A binder for this site on coenzyme PQQ synthesis protein D (PqqD) from Clostridia has to cover a mostly helical surface where aliphatic and aromatic side chains lie among acidic and basic ones. The chemical problem is to bury the greasy parts without leaving a charge or polar group unpartnered. The binder here was a 117-residue nanobody, numbered sequentially along its chain rather than by an antibody scheme.

Target: MKYTILPGIVRTEVCGETMLVACGSARGKAPYARMLNETAAFLWKQLELGRDEAAIIAALTEEYGIDEQTARAAYSSFAQKLKESGYLLEE

Starting nanobody: QVQLAESGGGLVQPGGSLRLSCSASGGIDGLFLAGWYRQAPGKQRELVASIIELMGEITNYADSVKGRFTISRDNVEKRVYLEMNNLKPEDTAVYYCNAIDRGENYWGQGTQVTVSS

Predicted structure:
């Protein structure tokens, strides 16, 4: 499964925390800003790089030392929630 | 500096229950990535359960314990729990608490769980 970021989403840093904000017409699909914790921000940055699911899971296991099963569950939940919130498009 | 300490292990009969607790000390920021692993004699350490705070709480379980074990955490008290029900002899192992904080991986020393008649 591969997701892409909705055009018009800006990632910014506020007081050391990551925030997503939709600009322009993207506000119709993602009308509210969203704060990301450190792990969620890491996953968002993988999507900005255009990585697919397998690469993102590998990045999680390498970065955090977690097993593949845990990484898959984390990414699946992350992607589903952001898709439901309008930030991601499923390809 | 961060230290994890497990407790709650012991000897229990098949079908019994135990609750393992893991307390974190030494300035841990939070238990956002935590889990329980186990190692039986002659086997490799395996994941039992994991819990991740991401955009909501996500839990994951080994197939062999699904429906019998429940992981939970208390981020205020810096504790991770494993509720183990309907225990079987194959659950006999040393159980290790694991937490990841600011990219660093931490392990406890382990607590023995023995399920035997």
């Amino acid at each position: 499964m591969k997701y892409t970021i909705l055009p018009g989403i800006v990632r910014t840093e506020v007081c050391g925390e990551t925030m997503l904000v939709a600009c322009g017409s993207a506000r119709g699909k993602a009308p509210y800003a969203r704060m990301l914790n450190e792990t969620a921000a890491f996953l968002w940055k993988q999507l900005e790089l255009g990585r697919d699911e397998a690469a993102i899971i590998a990045a999680l296991t390498e970065e955090y030392g977690i097993d593949e099963q845990t990484a898959r569950a984390a990414y699946s939940s992350f992607a589903q929630k952001l898709k439901e919130s309008g930030y991601l498009l499923e390809e | 500096q961060v230290q994890l300490a497990e407790s709650g292990g012991g000897l229990v009969q098949p079908g019994g229950s135990l609750r393992l607790s893991c307390s974190a000390s030494g300035g841990i920021d939070g238990l956002f990535l935590a889990g329980w692993y186990r190692q039986a004699p002659g086997k490799q350490r395996e994941l039992v359960a994991s819990i991740i705070e991401l955009m909501g709480e996500i839990t994951n379980y080994a197939d062999s314990v699904k429906g019998r074990f429940t992981i939970s955490r208390d981020n205020v008290e810096k504790r991770v729990y494993l509720e183990m029900n309907n225990l079987k002899p194959e659950d006999t192992a040393v159980y290790y608490c694991n937490a990841i904080d600011r990219g660093e991986n931490y392990w406890g020393q382990g607590t023995q769980v023995t399920v035997s008649s």

All structures were modelled, and every verdict on binding came from a computed interface score, not a measurement. The starting nanobody had no reliable pose. Each step mutated the template, meaning the best design so far. Residues belong to the nanobody unless assigned to the target.

## Step 1: L33Y

L33Y left predicted binding essentially unchanged. The new CDR1 tyrosine lay against target I66 and T70, but that brought no advantage, and the starting sequence remained the template.

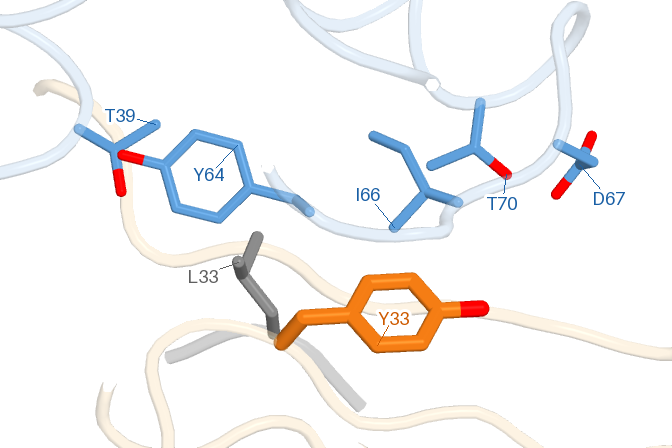
L33Y near target I66 and T70, with the old side chain gray, the new one orange and target residues blue. Throughout, dashed lines are the polar contacts of just the one model drawn; some don't hold up in repeat predictions, and the text doesn't count them.

## Step 2: G103R

G103R ranked better and became the template. Where CDR3 had lacked a side chain, arginine formed salt bridges with target E38 and E63, packed against E63 and Y64, and hydrogen-bonded to Y64. A long cation reaching this acidic patch plausibly helped settle the pose.

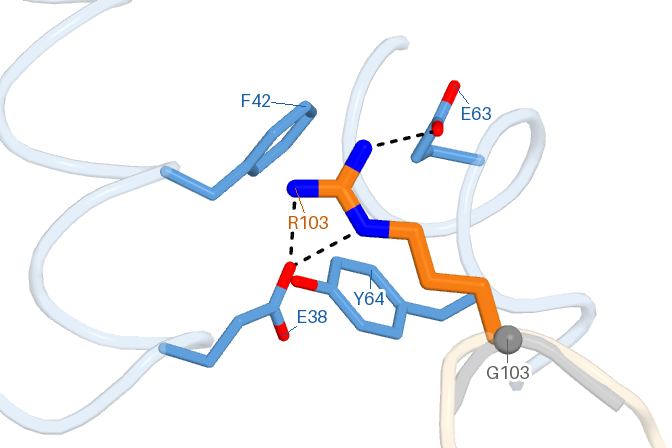
G103R with target E38, E63 and Y64.

## Step 3: I52T+I100L

With I52T+I100L, predicted binding was much weaker. I52 in CDR2 had only grazed target A74, while I100 in CDR3 had rested on target Y64 and I66. No dependable pose remained, and either the added polarity or the shifted branch could have been responsible.

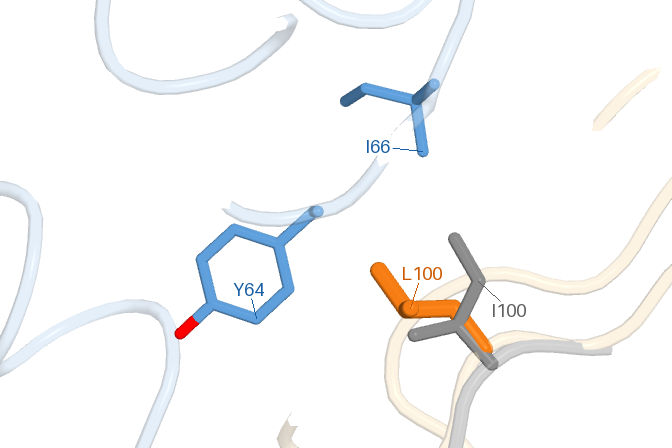
I100L laid onto the earlier pose, beside target Y64 and I66.

## Step 4: L33F+N105Q

L33F+N105Q scored about level with the template, which stayed. Phenylalanine extended the leucine's contact with target Y64 to T39 and I66, and Q105 in CDR3 hydrogen-bonded to the target G65 backbone. Framework residues Y37 and L47 lost their contacts with target D67 and Q69, perhaps cancelling those gains.

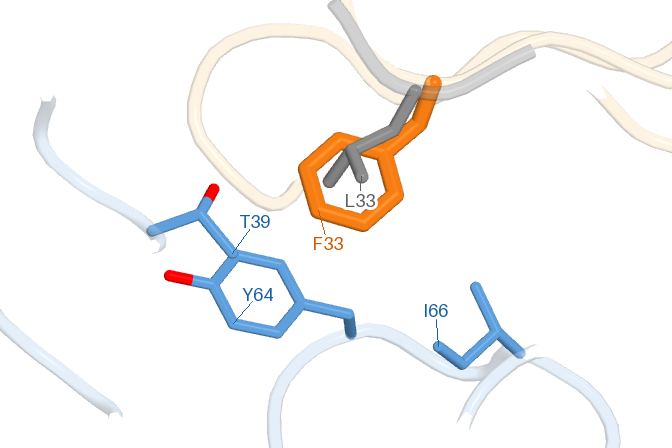
L33F with target T39, Y64 and I66.

## Step 5: L54M+G56S

L54M+G56S, both in CDR2, was inferior by the score. L54 had nestled among target T39, A40, L43 and A74, its backbone hydrogen-bonded to target N37, whereas G56 had only brushed target K81. The pose became uncertain, possibly because methionine fitted poorly or the loop needed glycine's flexibility.

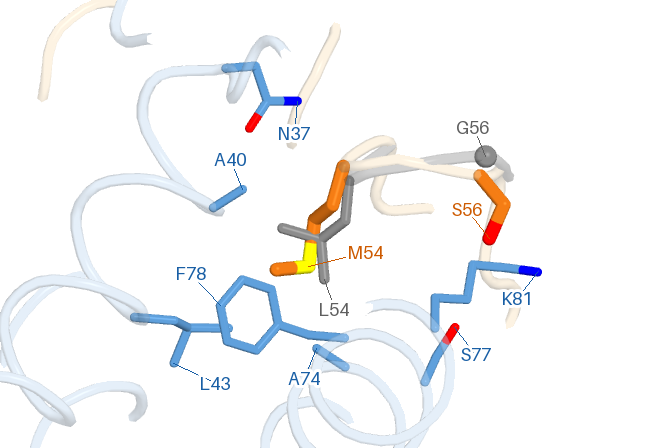
L54M+G56S near target N37, A40, L43, A74 and K81.

## Step 6: E53N+L54Y

E53N+L54Y was expected to reduce affinity sharply. Both original residues had made backbone hydrogen bonds to target N37, and the variant had no credible pose. Since asparagine could in principle keep such a bond, crowding by tyrosine seemed the likelier cause.

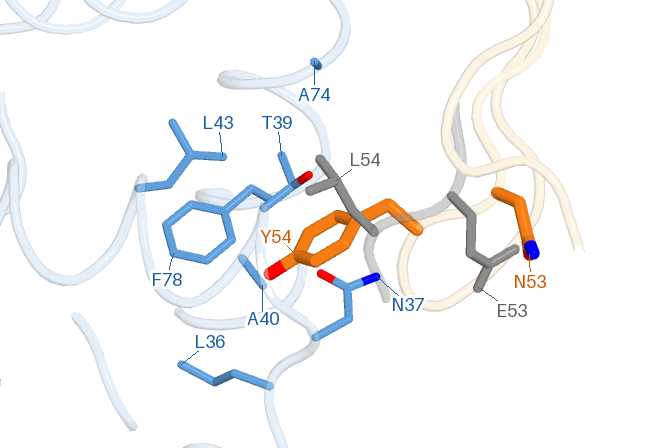
E53N+L54Y around target N37, T39, A40 and L43.

## Step 7: L33I+R103S

L33I+R103S made no real difference to predicted binding and was not kept. Isoleucine touched target Y64 as leucine had. Serine replaced the arginine's salt bridges with a hydrogen bond to target E63, while N105 gained one to the target G65 backbone. The salt bridges were apparently dispensable in this combination.

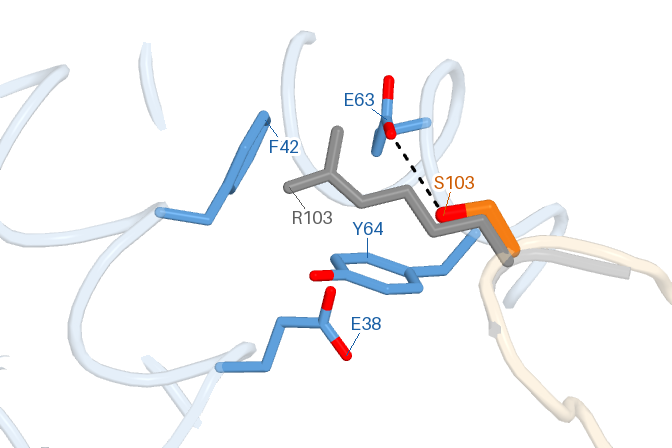
R103S beside target E38, E63 and Y64.

## Step 8: I100V+R103E

I100V+R103E ranked worse, and no convincing pose survived. Glutamate would have faced target E38 and E63, suggesting repulsion, though valine also shortened the side chain that had covered target Y64 and I66.

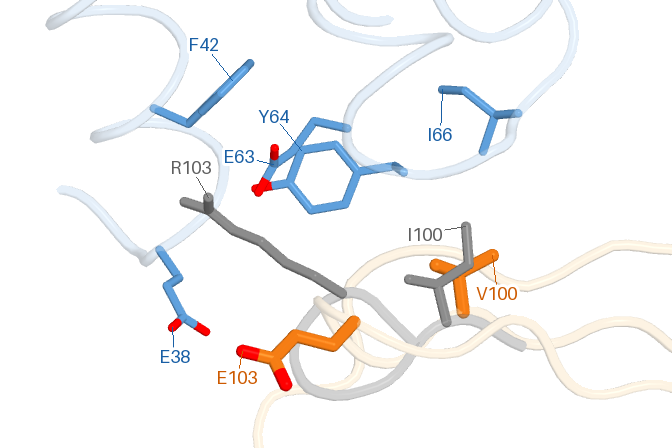
I100V+R103E with target E38, E63, Y64 and I66.

## Step 9: L33A+M55L

Predicted binding improved with L33A+M55L, giving a new template. In CDR2, leucine kept the methionine's packing on target F78, K81 and L82 and its backbone hydrogen bond to K81, but dropped target R34. Both A33 and I100 lacked the former contact with target Y64, yet F32 now reached target T39 and Y64, and I58 reached target A74. The gain may have come from this resettling, and neither mutation could be credited alone.

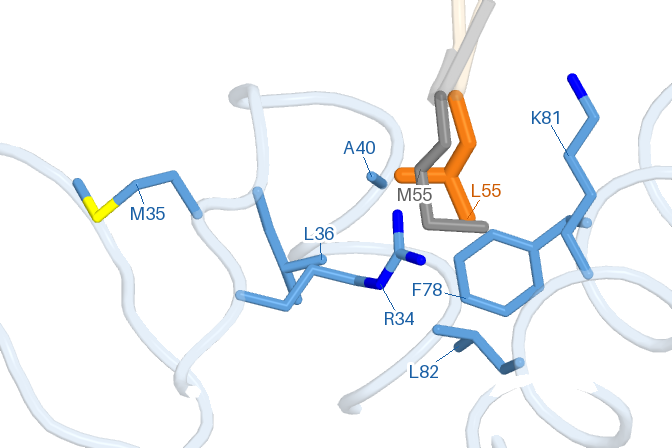
M55L among target R34, F78, K81 and L82.

## Step 10: F32L+I58V

F32L+I58V was superior by the score and was carried forward. L32 in CDR1 still covered target T39 and Y64. V58 in CDR2 retained target A73 and S77 but released A74, while I52 gained packing on target T70. Smaller hydrophobic side chains may have let the loops sit more snugly.

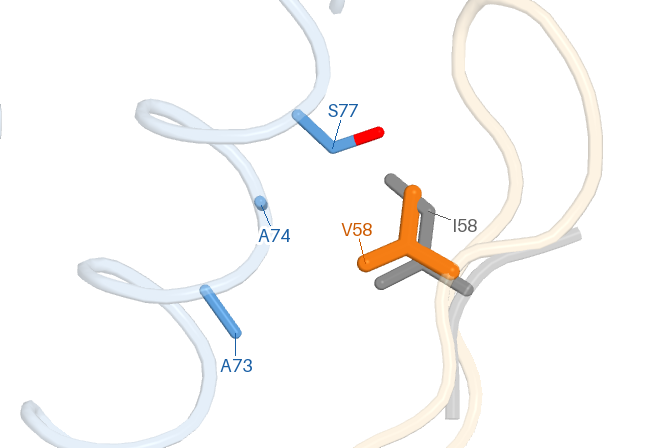
I58V against target A73, A74 and S77.

## Step 11: S50E+L55N

S50E+L55N ranked far worse and had no trustworthy pose. S50 in CDR2 had packed against and hydrogen-bonded to target T70, where glutamate may have been too long. Asparagine meanwhile offered a polar amide to the hydrophobic target residues F78 and L82.

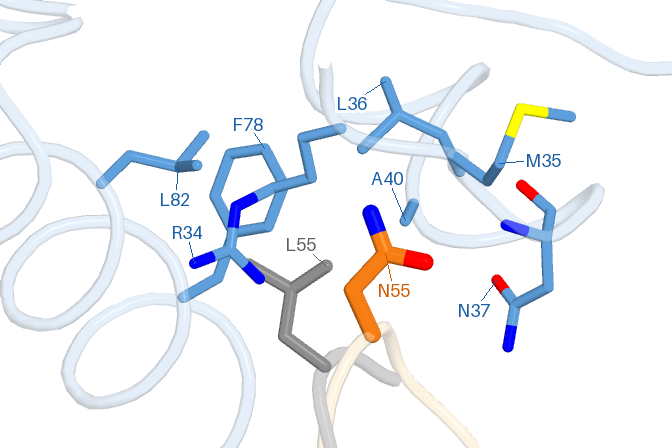
L55N laid onto the earlier pose, near target A40, F78 and L82.

## Step 12: L54F+L55I

Predicted binding fell steeply with L54F+L55I. The two leucines had covered adjoining patches around target A40 and F78, and the variant could not be placed with confidence. Both replacements were hydrophobic, so shape was the more likely problem.

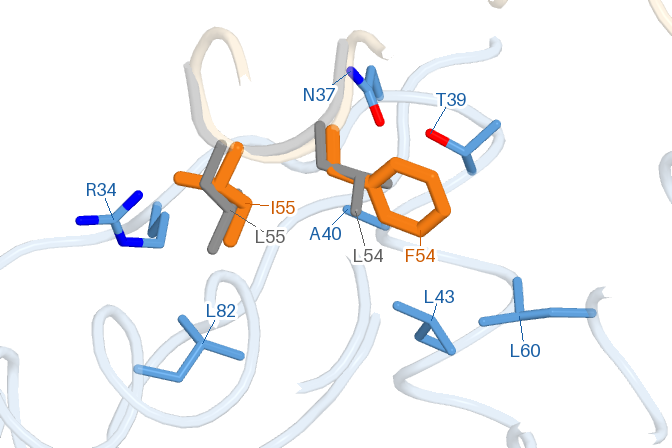
L54F+L55I near target T39, A40, L43 and L82.

## Step 13: A33S+L54W

A33S+L54W was far inferior by the score, with no settled pose. A33 had hardly touched target I66, so suspicion fell mainly on tryptophan, probably too bulky for the leucine's place between target T39, A40, L43 and A74.

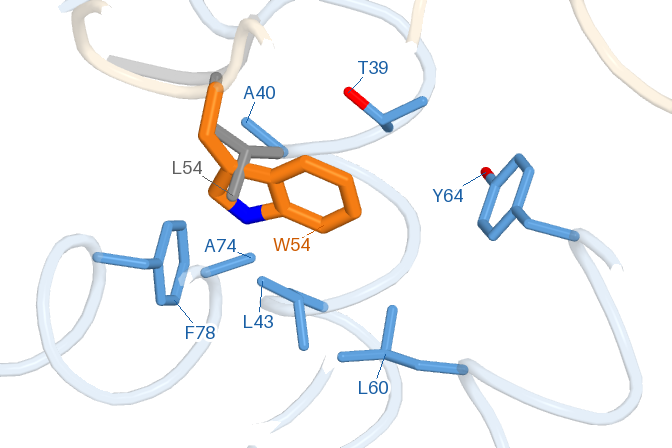
L54W among target T39, A40, L43 and A74.

## Step 14: L32F+S50D

L32F+S50D was expected to reduce affinity greatly. Phenylalanine added target I66 to the contacts with T39 and Y64, and aspartate kept the hydrogen bond to target T70, though not the packing. Elsewhere, L47 left target Q69, and R103 lost target E38 and Y64. Earlier templates had tolerated F32, which pointed tentatively to the new charge.

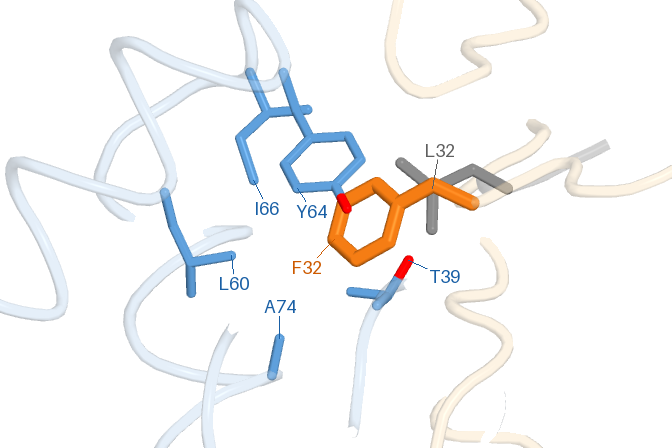
L32F with target T39, Y64 and I66.

## Step 15: I52F+L55G

For I52F+L55G, predicted binding was much weaker and the pose was unresolved. Phenylalanine may have crowded target T70 and A74, where isoleucine had fitted, while glycine removed the side chain covering target F78, K81 and L82.

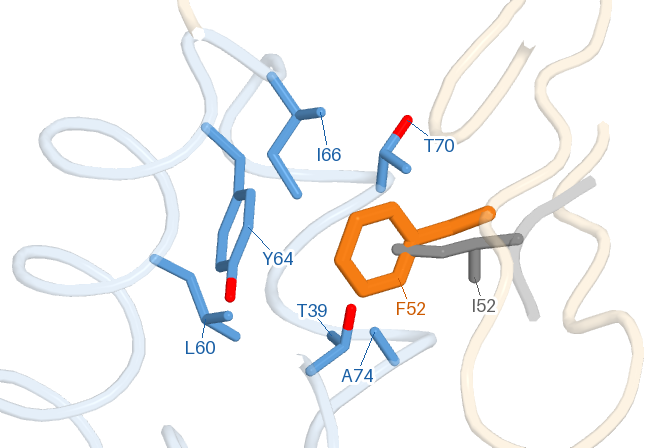
I52F near target T70 and A74.

## Step 16: L55S+R103I

L55S+R103I also ranked far worse, without a reliable pose. Serine was presumably too small and polar to replace leucine against target F78 and L82. Isoleucine could offer target E38 and E63 neither a salt bridge nor a side-chain hydrogen bond.

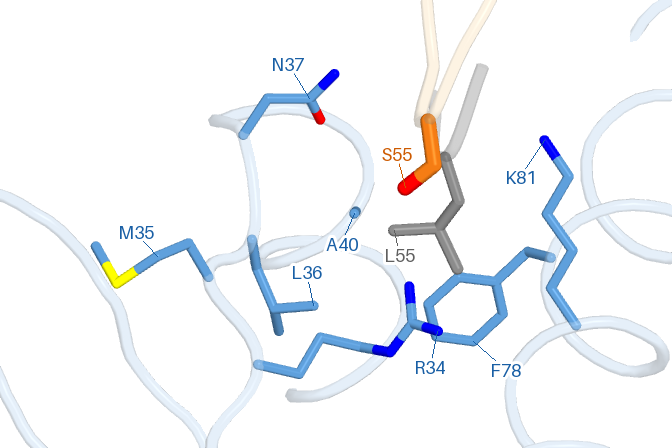
L55S beside target A40, F78 and K81.

## Step 17: S50Y+L55V

S50Y+L55V strongly reduced predicted binding, leaving the placement uncertain. Tyrosine put a large ring where serine had met target T70, and the shorter valine may have fallen short of target F78 and L82.

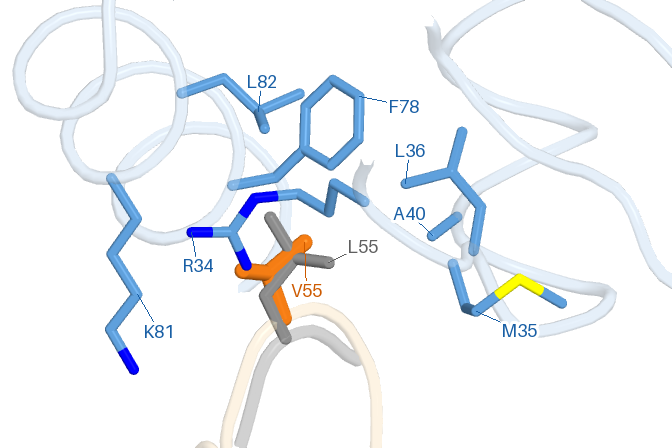
L55V near target F78, K81 and L82.

## Step 18: A34M+L54V

A34M+L54V was expected to enhance affinity and became the template. Position 34 in CDR1 made no steady target contact before or after, so any effect there was presumably indirect. V54 kept target A40 and the backbone bond to target N37, exchanging T39, L43 and A74 for F78. L55 gained target A40, and R102 took over the salt bridge to target E38 from R103. A compact residue at 54 may have seated CDR2 better, although it was not tested alone.

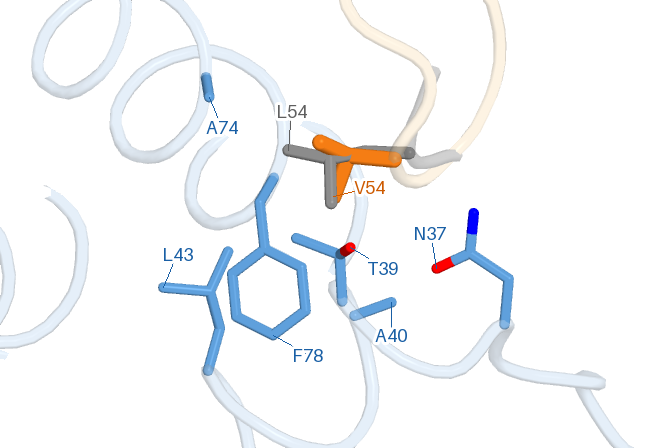
L54V with target N37, A40 and F78.

## Step 19: L55M+N105A

L55M+N105A ranked about the same, so the template stayed. Methionine kept target R34, F78, L82 and the backbone bond to K81, trading packing on A40 and K81 for L36. Alanine gave up the hydrogen bond to target G65. Y61, I100 and R102 also lost their contacts with target Q69, I66 and E38, and the contacts did not explain why this cost so little.

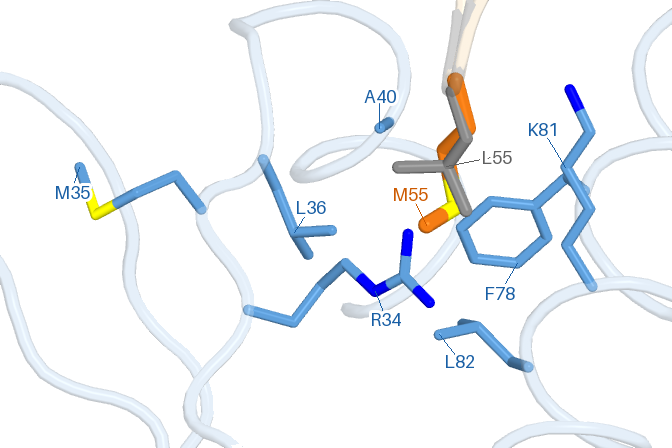
L55M among target R34, L36, F78 and L82.

## The resulting design

The best design came from step 18 and carried F32L+L33A+A34M+L54V+M55L+I58V+G103R. It ranked far better than the start, with a moderately confident predicted interface.

Final nanobody: QVQLAESGGGLVQPGGSLRLSCSASGGIDGLLAMGWYRQAPGKQRELVASIIEVLGEVTNYADSVKGRFTISRDNVEKRVYLEMNNLKPEDTAVYYCNAIDRRENYWGQGTQVTVSS

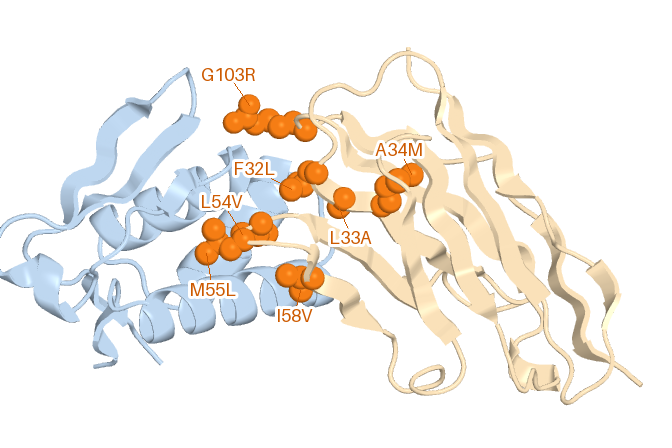
The final complex, with the target pale blue, the nanobody pale orange and side chains that differ from the start as orange spheres.

## What this target wants

The predictions favored a hydrophobic CDR2 as the core of the interface, with valine or leucine at 54 against target A40 and leucine or methionine at 55 against target F78 and L82. Backbone hydrogen bonds from 53 and 54 to target N37, and from 55 to target K81, accompanied that packing. Modest side chains suited the neighbouring helix, with S50 on target T70, I52 on T70 and A74, and V58 on A73 and S77.

Around this core, the models favored leucine at 32 over target T39 and Y64, isoleucine at 100 on target I66, and arginines at 102 and 103 facing target E38 and E63, although a variant with serine at 103 held level. Framework residues Y37, L47, N60 and Y61 met target D67, Q69 and A73. Positions 33 and 105 were permissive.

The predictions disfavored designs with aromatics or methionine at 54, tiny, polar or beta-branched residues at 55, acidic or bulky ones at 50, threonine or phenylalanine at 52, and glutamate or isoleucine at 103. All of these came in pairs of mutations, so the individual blame remains an inference.